The binder, a nanobody, covered a patch of helix and a neighbouring strand on 4a-hydroxytetrahydrobiopterin dehydratase from Pseudomonadota. All structures and outcomes here were computed, and none was tested by experiment.

Target: METESDIGSLLNFLIIGPTVMVTYFATSASLGTTREKNERGASAMSEEKERKRERVYSEEEILSKLQAELPHWRYENGWIRRKYKTHGWKSTLMVINTVGHLAEAAWHHPDLKASYAWVEVLLVNHAAKGVTDKDFELARKIEEVVQWQPGTAGGALEGTPNADQRFAYLKYDG

Starting nanobody: DVQLQASGGGSVQAGGSLRLSCVASQNLSSNVPMGWYRQVPGSQRERVALIAGRSIVYAGSVEGRFTISRDNAKNSIYLQMNNLKPEDSAVYYCRAMLRGDYWGQGTQVTVSS

Co-folded model of the target and the binder:
């Protein structure tokens, strides 16, 4: 009967008896060592990836990125922010729902403020206590989707006839 | 290249006010980040205020006392400094953050007790 060596107190994770059908054939000594090493390597890579996602940008970096990538967004009171003006309540609710969908798909959720004819999207990473790559990625997607104007591309989609007040949707930025 | 000329420094008693000006040699888009930094001898420059479009950032030590503004028609930014304290004494530099980094020559602010 083969026995696995004990490697200190943290490695008293013996096989949890034969009752664990799952994975528990507790690895052989060599495979066990290799598995533990691989798990530490994978955990280290996961922690590094998470640290990169959680890097908090300086205010100088935030302003430079906004100027380069999101010129209609602004930085105020620790948040990046964007106000979308609409032509009324229905359009405001459509933008709210659109942002909500994107936020849920991204699993990163902004604060929203809204009134009859506008919605403001506010992004920060609460866990990191600052603006991170998560905020910029979601902001770019929101801007891309909300500002999409297919009628200007010459394809088959005509886009909203925004000049007609009966159908106007967003007050697009110039 | 952009040249930045800072002015408006001087000596004032604590509690007083000064207004700094920084003029750029060419038109810069209002979205170009510009601002004020300050330095005392032997220390690194520290940010005081930045403005980029509608975004404004202040150092915590000056928030509520200082106001940054921009006049695009005059290619200028300003720093209104109220309720000045001795710890505000420094050389104040303006900065423009384009593809390159551009700095003015600085203007001395001295606040006496």

The target's helix presented Glu59, Glu60, Leu63, Ser64 and Gln67, and its strand Arg74 and Tyr75. Numbering runs sequentially along each chain, not by an antibody scheme. Every change was made in the nanobody, on the best design so far (the baseline).

## Design 1

As a result of p.Asn31Phe, p.Leu50Met and p.Val57Arg, predicted affinity fell. In CDR2, Leu50 had rested against the target's Glu60 and Leu63, and Val57 against Glu59 and Tyr75, while Asn31 in CDR1 was peripheral. The variant had no reliable placement, and no single change could be blamed.

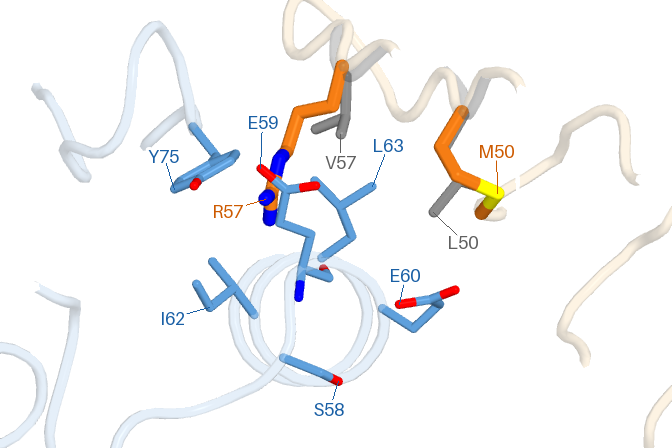
p.Val57Arg and p.Leu50Met overlaid on the baseline pose near Glu59, Glu60, Leu63 and Tyr75, with old side chains gray, new ones orange and target residues blue. Each close-up shows one of several predicted models, with close polar atoms joined by dashes; some don't hold up in repeat predictions, and the text doesn't count them.

## Design 2

In simulations, the p.Arg54Glu variant was predicted to bind more favorably than the baseline. Arg54 in CDR2 had lain against the target's Arg74, bringing two positive charges together. Glu54 only grazed that residue, so the benefit probably came from relieving repulsion rather than forming a salt bridge. This became the baseline.

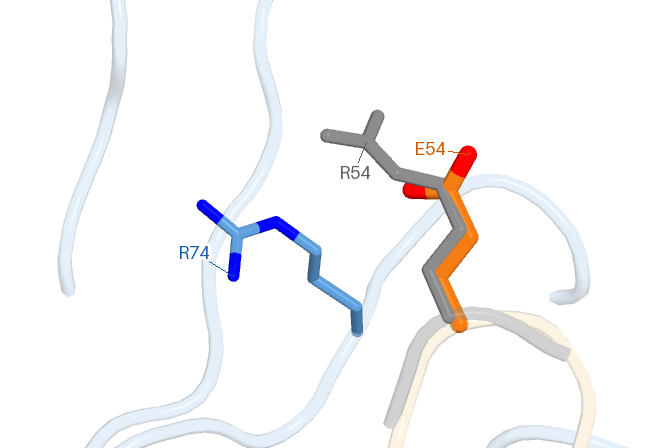
p.Arg54Glu beside the target's Arg74.

## Design 3

Modelled p.Ala52Ser. Predicted verdict: a loss. This CDR2 position sat against the target's Leu63 with either side chain. A hydroxyl can be costly beside a hydrocarbon surface, but the unchanged contact offered no clear explanation.

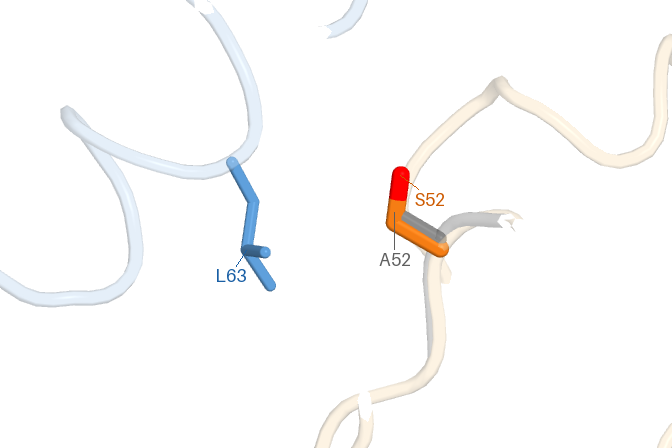
p.Ala52Ser beside the target's Leu63.

## Design 4

Predicted binding after p.Asn31Asp and p.Leu50Gly: sharply reduced. Asn31 had leaned on the target's Gln67, and Leu50 on Glu60 and Leu63. No dependable pose remained. Glycine may have left a cavity over Leu63, though the new charge at 31 could also have contributed.

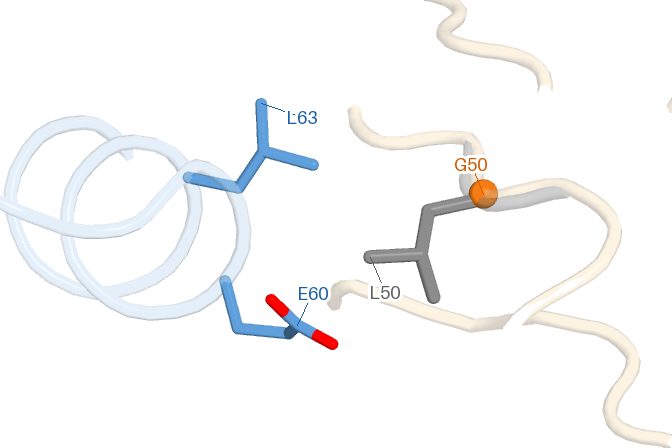
p.Leu50Gly overlaid on the baseline pose near Glu60 and Leu63.

## Design 5

With p.Pro33Val and p.Ala52Ser, predicted affinity rose. Val33 in CDR1 kept proline's contacts with the target's Leu63 and Gln67 and added a backbone hydrogen bond to Gln67, plausibly because valine has the amide hydrogen that proline lacks. Ser52 made no consistent contact.

The nanobody's Met97 also gained a backbone hydrogen bond to Gln67. Its Arg95 replaced Arg47 in a salt bridge with Glu60, and Arg47 stopped packing on Glu59. Since p.Ala52Ser alone had been unfavorable, the comparison pointed to Val33 as the helpful change. Both were carried forward.

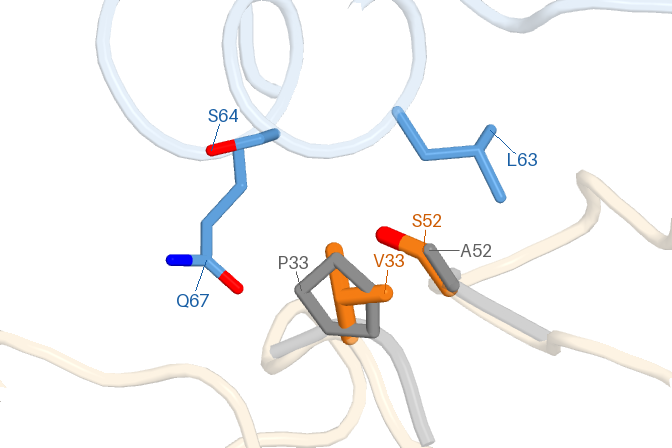
p.Pro33Val and p.Ala52Ser near the target's Leu63, Ser64 and Gln67.

## Design 6

The p.Leu98Asp variant was predicted to bind less favorably than the baseline. Both side chains at this CDR3 position only brushed the target's Gln67, but neighbouring Met97 lost its backbone hydrogen bond to it. Aspartate may have disturbed the loop, or added unwelcome charge near an acidic helix.

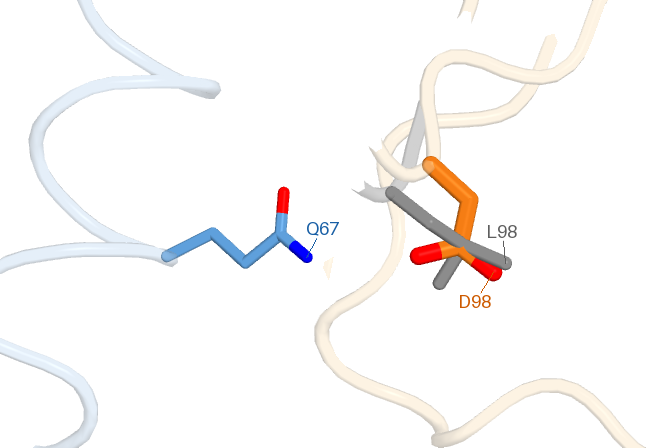
p.Leu98Asp beside the target's Gln67.

## Design 7

Modelled p.Leu50Ile and p.Met97Ser. Predicted verdict: a large loss. Leu50 and Met97 had both packed against the target's Glu60, with Leu50 also covering Leu63. The complex could no longer be modelled with confidence. Reshaping one side chain and shortening the other may have loosened this shared packing.

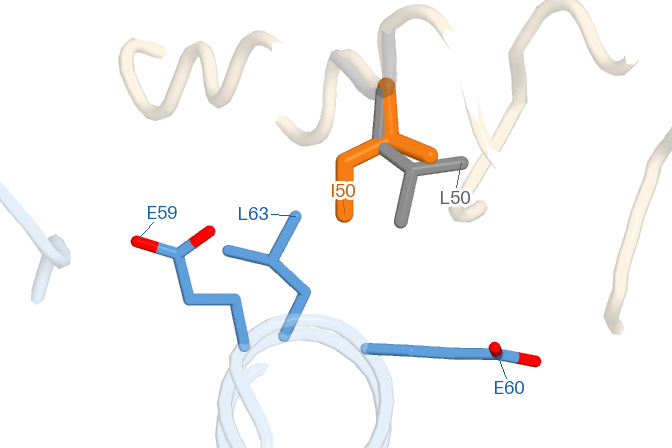
p.Leu50Ile overlaid on the baseline pose near Glu59, Glu60 and Leu63.

## Design 8

Computed binding after p.Val32Thr, p.Val57Pro and p.Leu98Ile: much reduced. Val32 and Leu98 had only skimmed the target's Gln67, whereas Val57 had lain against Glu59 and Tyr75. No trustworthy pose emerged. Proline distorting the backbone at 57 was one plausible cause, but was not tested alone.

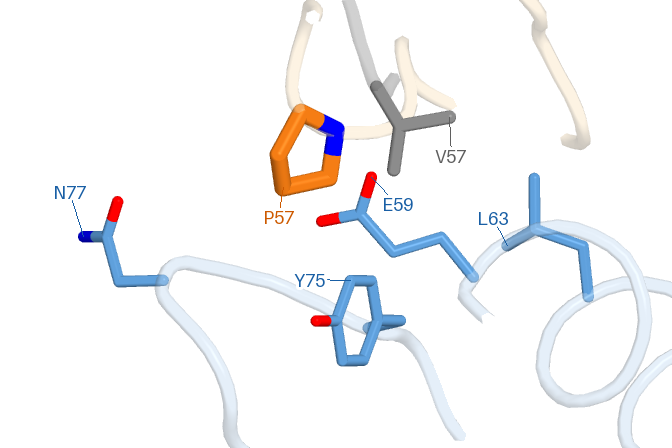
p.Val57Pro overlaid on the baseline pose near Glu59, Leu63 and Tyr75.

## Design 9

As a result of p.Asn31Asp, p.Val32Leu and p.Val33Phe, predicted affinity dropped steeply. In this baseline, Asn31 had contacted the target's Pro71, Val32 had been marginal, and Val33 had fitted against Leu63 and Gln67. The variant's position was uncertain. A phenyl ring may have crowded the helix, although all three CDR1 changes remained suspects.

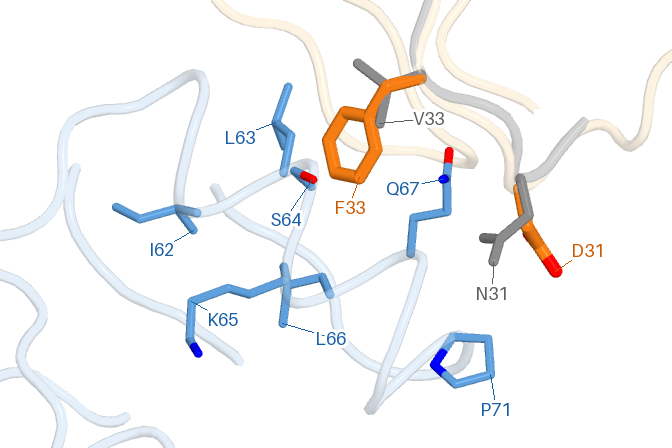
p.Val33Phe and p.Asn31Asp overlaid on the baseline pose near Leu63, Gln67 and Pro71.

## Design 10

In simulations, the p.Leu50Tyr variant was predicted to bind far less favorably than the baseline. Leucine's packing on the target's Glu60 and Leu63 gave way to no convincing pose. This single change showed that position 50 was sensitive. Given the earlier variants there, the pocket probably suited leucine's particular size and shape.

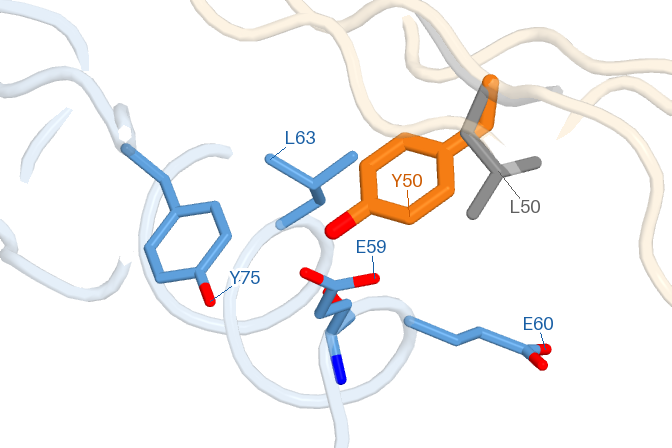
p.Leu50Tyr overlaid on the baseline pose near Glu59, Glu60, Leu63 and Tyr75.

## Design 11

Modelled p.Ser29Phe, p.Val32Ala and p.Leu98Asp. Predicted verdict: a loss. Phe29 in CDR1 made glancing contact with the target's Gln67, where serine had made no lasting one, and positions 32 and 98 stayed marginal. Val33 lost both its packing and its hydrogen bond with Gln67, while Asn31 moved against that residue. Arg47 returned to Glu59 and took the Glu60 salt bridge back from Arg95. Asp98 had already been unfavorable alone, so the other changes' effects were unclear.

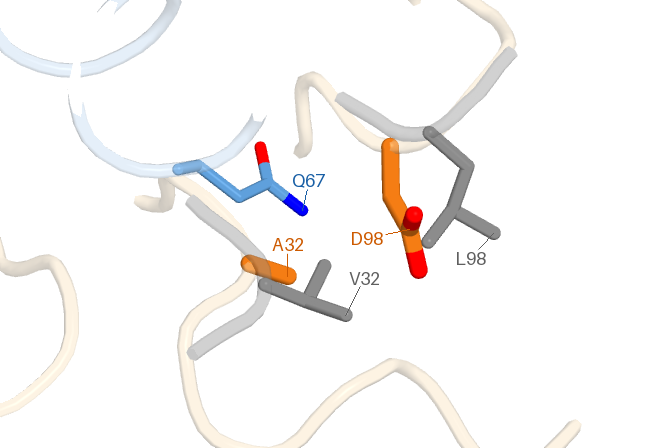
p.Val32Ala and p.Leu98Asp near the target's Gln67.

## Design 12

Predicted binding after p.Val32Tyr and p.Val33Gln: greatly reduced. Val32 had hardly reached the target, but Val33 had engaged Leu63 and Gln67. No reliable complex resulted. A longer, polar glutamine may have suited Leu63 poorly, or tyrosine may have reshaped CDR1.

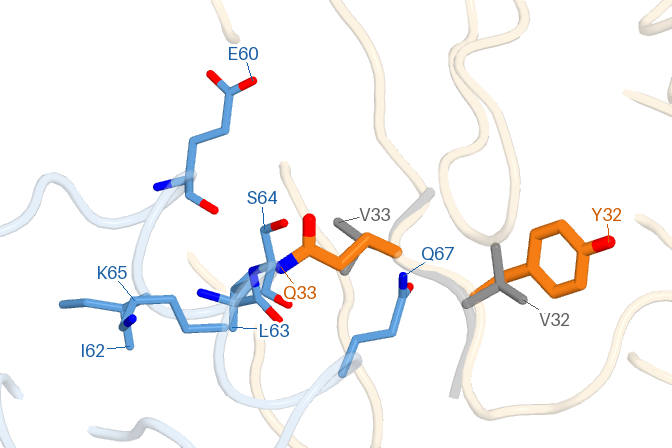
p.Val33Gln and p.Val32Tyr overlaid on the baseline pose near Leu63, Ser64 and Gln67.

## Design 13

With p.Val32Pro, p.Leu98Ser and p.Arg99Gly, predicted affinity increased. Pro32 lost valine's faint contact with the target's Gln67, Ser98 remained marginal, and position 99 in CDR3 made no steady contact before or after.

The shifts came elsewhere. Ser29 gained a hydrogen bond to Gln67, and Arg47 regained its Glu59 packing and Glu60 salt bridge. The Arg95 salt bridge and the backbone hydrogen bonds from Val33 and Met97 disappeared, so these were evidently dispensable. The changes probably acted through loop shape, and none could be credited alone. All three entered the baseline.

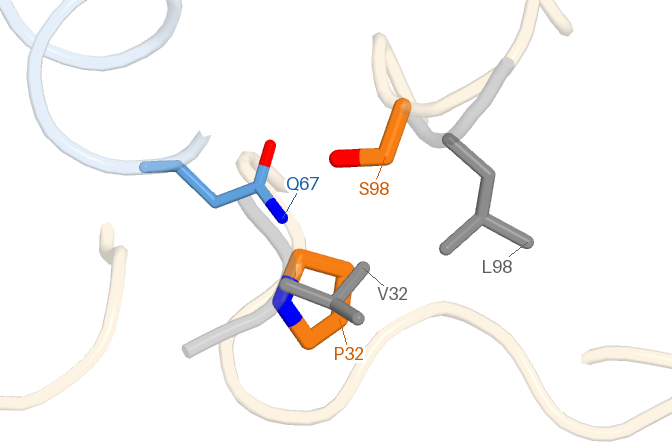
p.Leu98Ser and p.Val32Pro near the target's Gln67.

## Design 14

The variant with p.Ser52Gln and p.Val57Ser was predicted to bind much less favorably than the baseline. Ser52 had settled back against the target's Leu63, and Val57 lay on Glu59 and Tyr75. The variant found no dependable pose. Crowding at 52 or lost nonpolar packing at 57 could have been responsible.

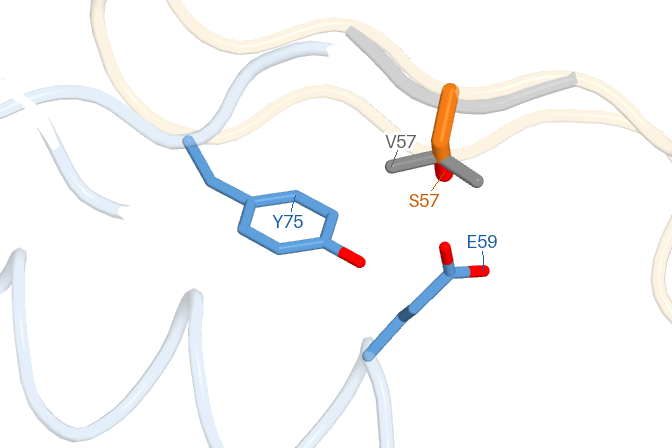
p.Val57Ser overlaid on the baseline pose near Glu59 and Tyr75.

## Design 15

Modelled p.Val33Leu, p.Leu50Phe and p.Val57Leu. Predicted verdict: a large loss. The original side chains had together covered the target's Glu59, Glu60, Leu63, Gln67 and Tyr75. The replacements were all hydrophobic but larger, and the pose became uncertain, suggesting little spare room across this surface.

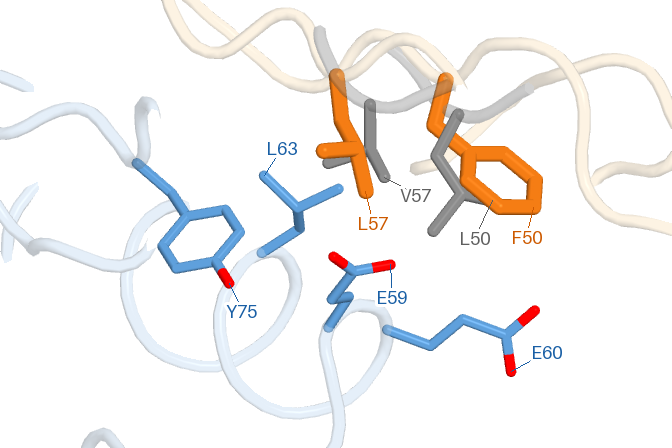
p.Val57Leu and p.Leu50Phe near the target's Glu59, Glu60, Leu63 and Tyr75.

## Design 16

Computed binding after p.Asn31Asp, p.Ser55Thr and p.Ile56Gly: sharply reduced. Ser55 in CDR2 had packed on the target's Tyr75 and hydrogen-bonded to its backbone. Ile56 and Asn31 had only grazed Tyr75 and Gln67, respectively. No credible pose remained. Added branching and a flexible glycine may have unsettled the strand contact, though Asp31 had also featured in two earlier steep losses.

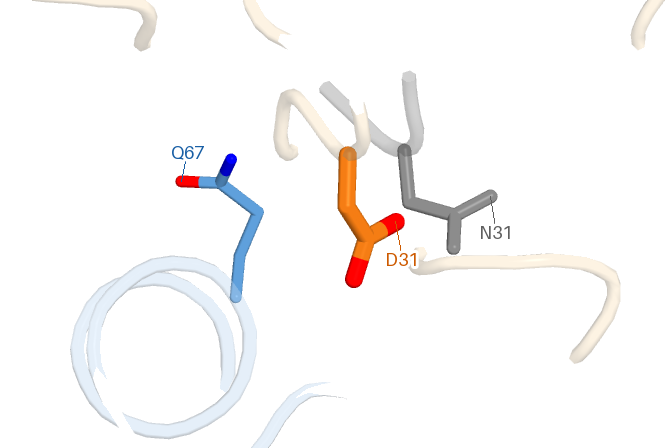
p.Asn31Asp overlaid on the baseline pose near Gln67.

## Design 17

As a result of p.Val33Ala and p.Arg95Lys, predicted affinity fell substantially. Val33 had covered the target's Leu63 and Gln67, while Arg95 in CDR3 now scarcely reached Glu60. The variant could not be placed reliably. Lysine preserved the charge, making lost packing at 33 a plausible cause, though not an isolated one.

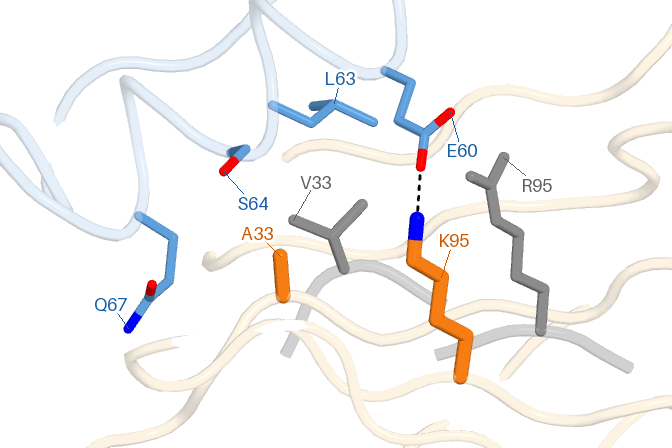
p.Val33Ala and p.Arg95Lys near the target's Glu60, Leu63, Ser64 and Gln67.

## Design 18

In simulations, the p.Ile56Met and p.Val57Ala variant was predicted to bind less favorably than the baseline. Met56 formed a backbone-to-backbone hydrogen bond with the target's Tyr75, which isoleucine had only brushed, and Ala57 retained valine's partners, Glu59 and Tyr75. The nanobody's Ser55 gained contact with Leu63, and a hydrogen bond to Gln67 passed from Ser29 to the Ser30 backbone. Alanine may have filled the space less well, but the contacts did not clearly explain the loss.

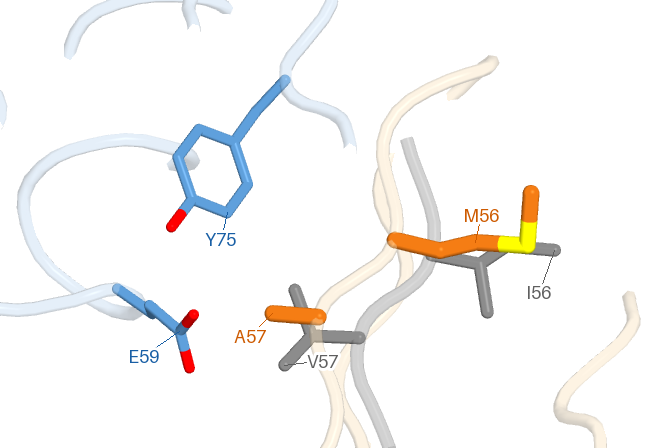
p.Val57Ala and p.Ile56Met near the target's Glu59 and Tyr75.

## What the predictions favored

Design 13 was the best overall, carrying p.Val32Pro, p.Pro33Val, p.Ala52Ser, p.Arg54Glu, p.Leu98Ser and p.Arg99Gly. It was predicted to bind far better than the starting nanobody, with moderate confidence in the modelled interface.

Final nanobody: DVQLQASGGGSVQAGGSLRLSCVASQNLSSNPVMGWYRQVPGSQRERVALISGESIVYAGSVEGRFTISRDNAKNSIYLQMNNLKPEDSAVYYCRAMSGGDYWGQGTQVTVSS

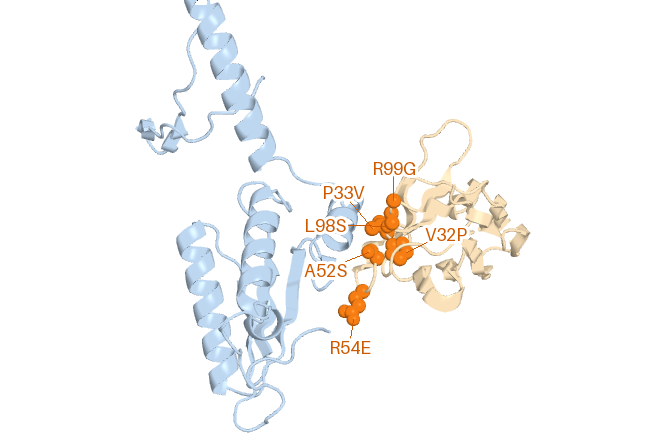
The final complex, with the target pale blue, the nanobody pale orange and side chains that differ from the start as orange spheres.

The predictions favored closely fitting aliphatic side chains: Val33 and Leu50 over the target's Leu63, and Val57 against Glu59 and Tyr75. The target's two glutamates were met by the framework's Arg47, with Tyr37 hydrogen-bonding to Glu60 and Met97 packing against it. Small polar residues served the edges, Ser29 bonding to Gln67 and Ser55 to the Tyr75 backbone. Ser52 lay against Leu63 but was favored only in company with Val33. Opposite the target's Arg74, glutamate was preferred to arginine.

The predictions argued against a positive charge at 54, aspartate at 98 and tyrosine at 50. More tentatively, because the changes came in groups, they disfavored aspartate at 31 and any other replacement tried for Val33, Leu50 or Val57, whether larger, smaller or more polar.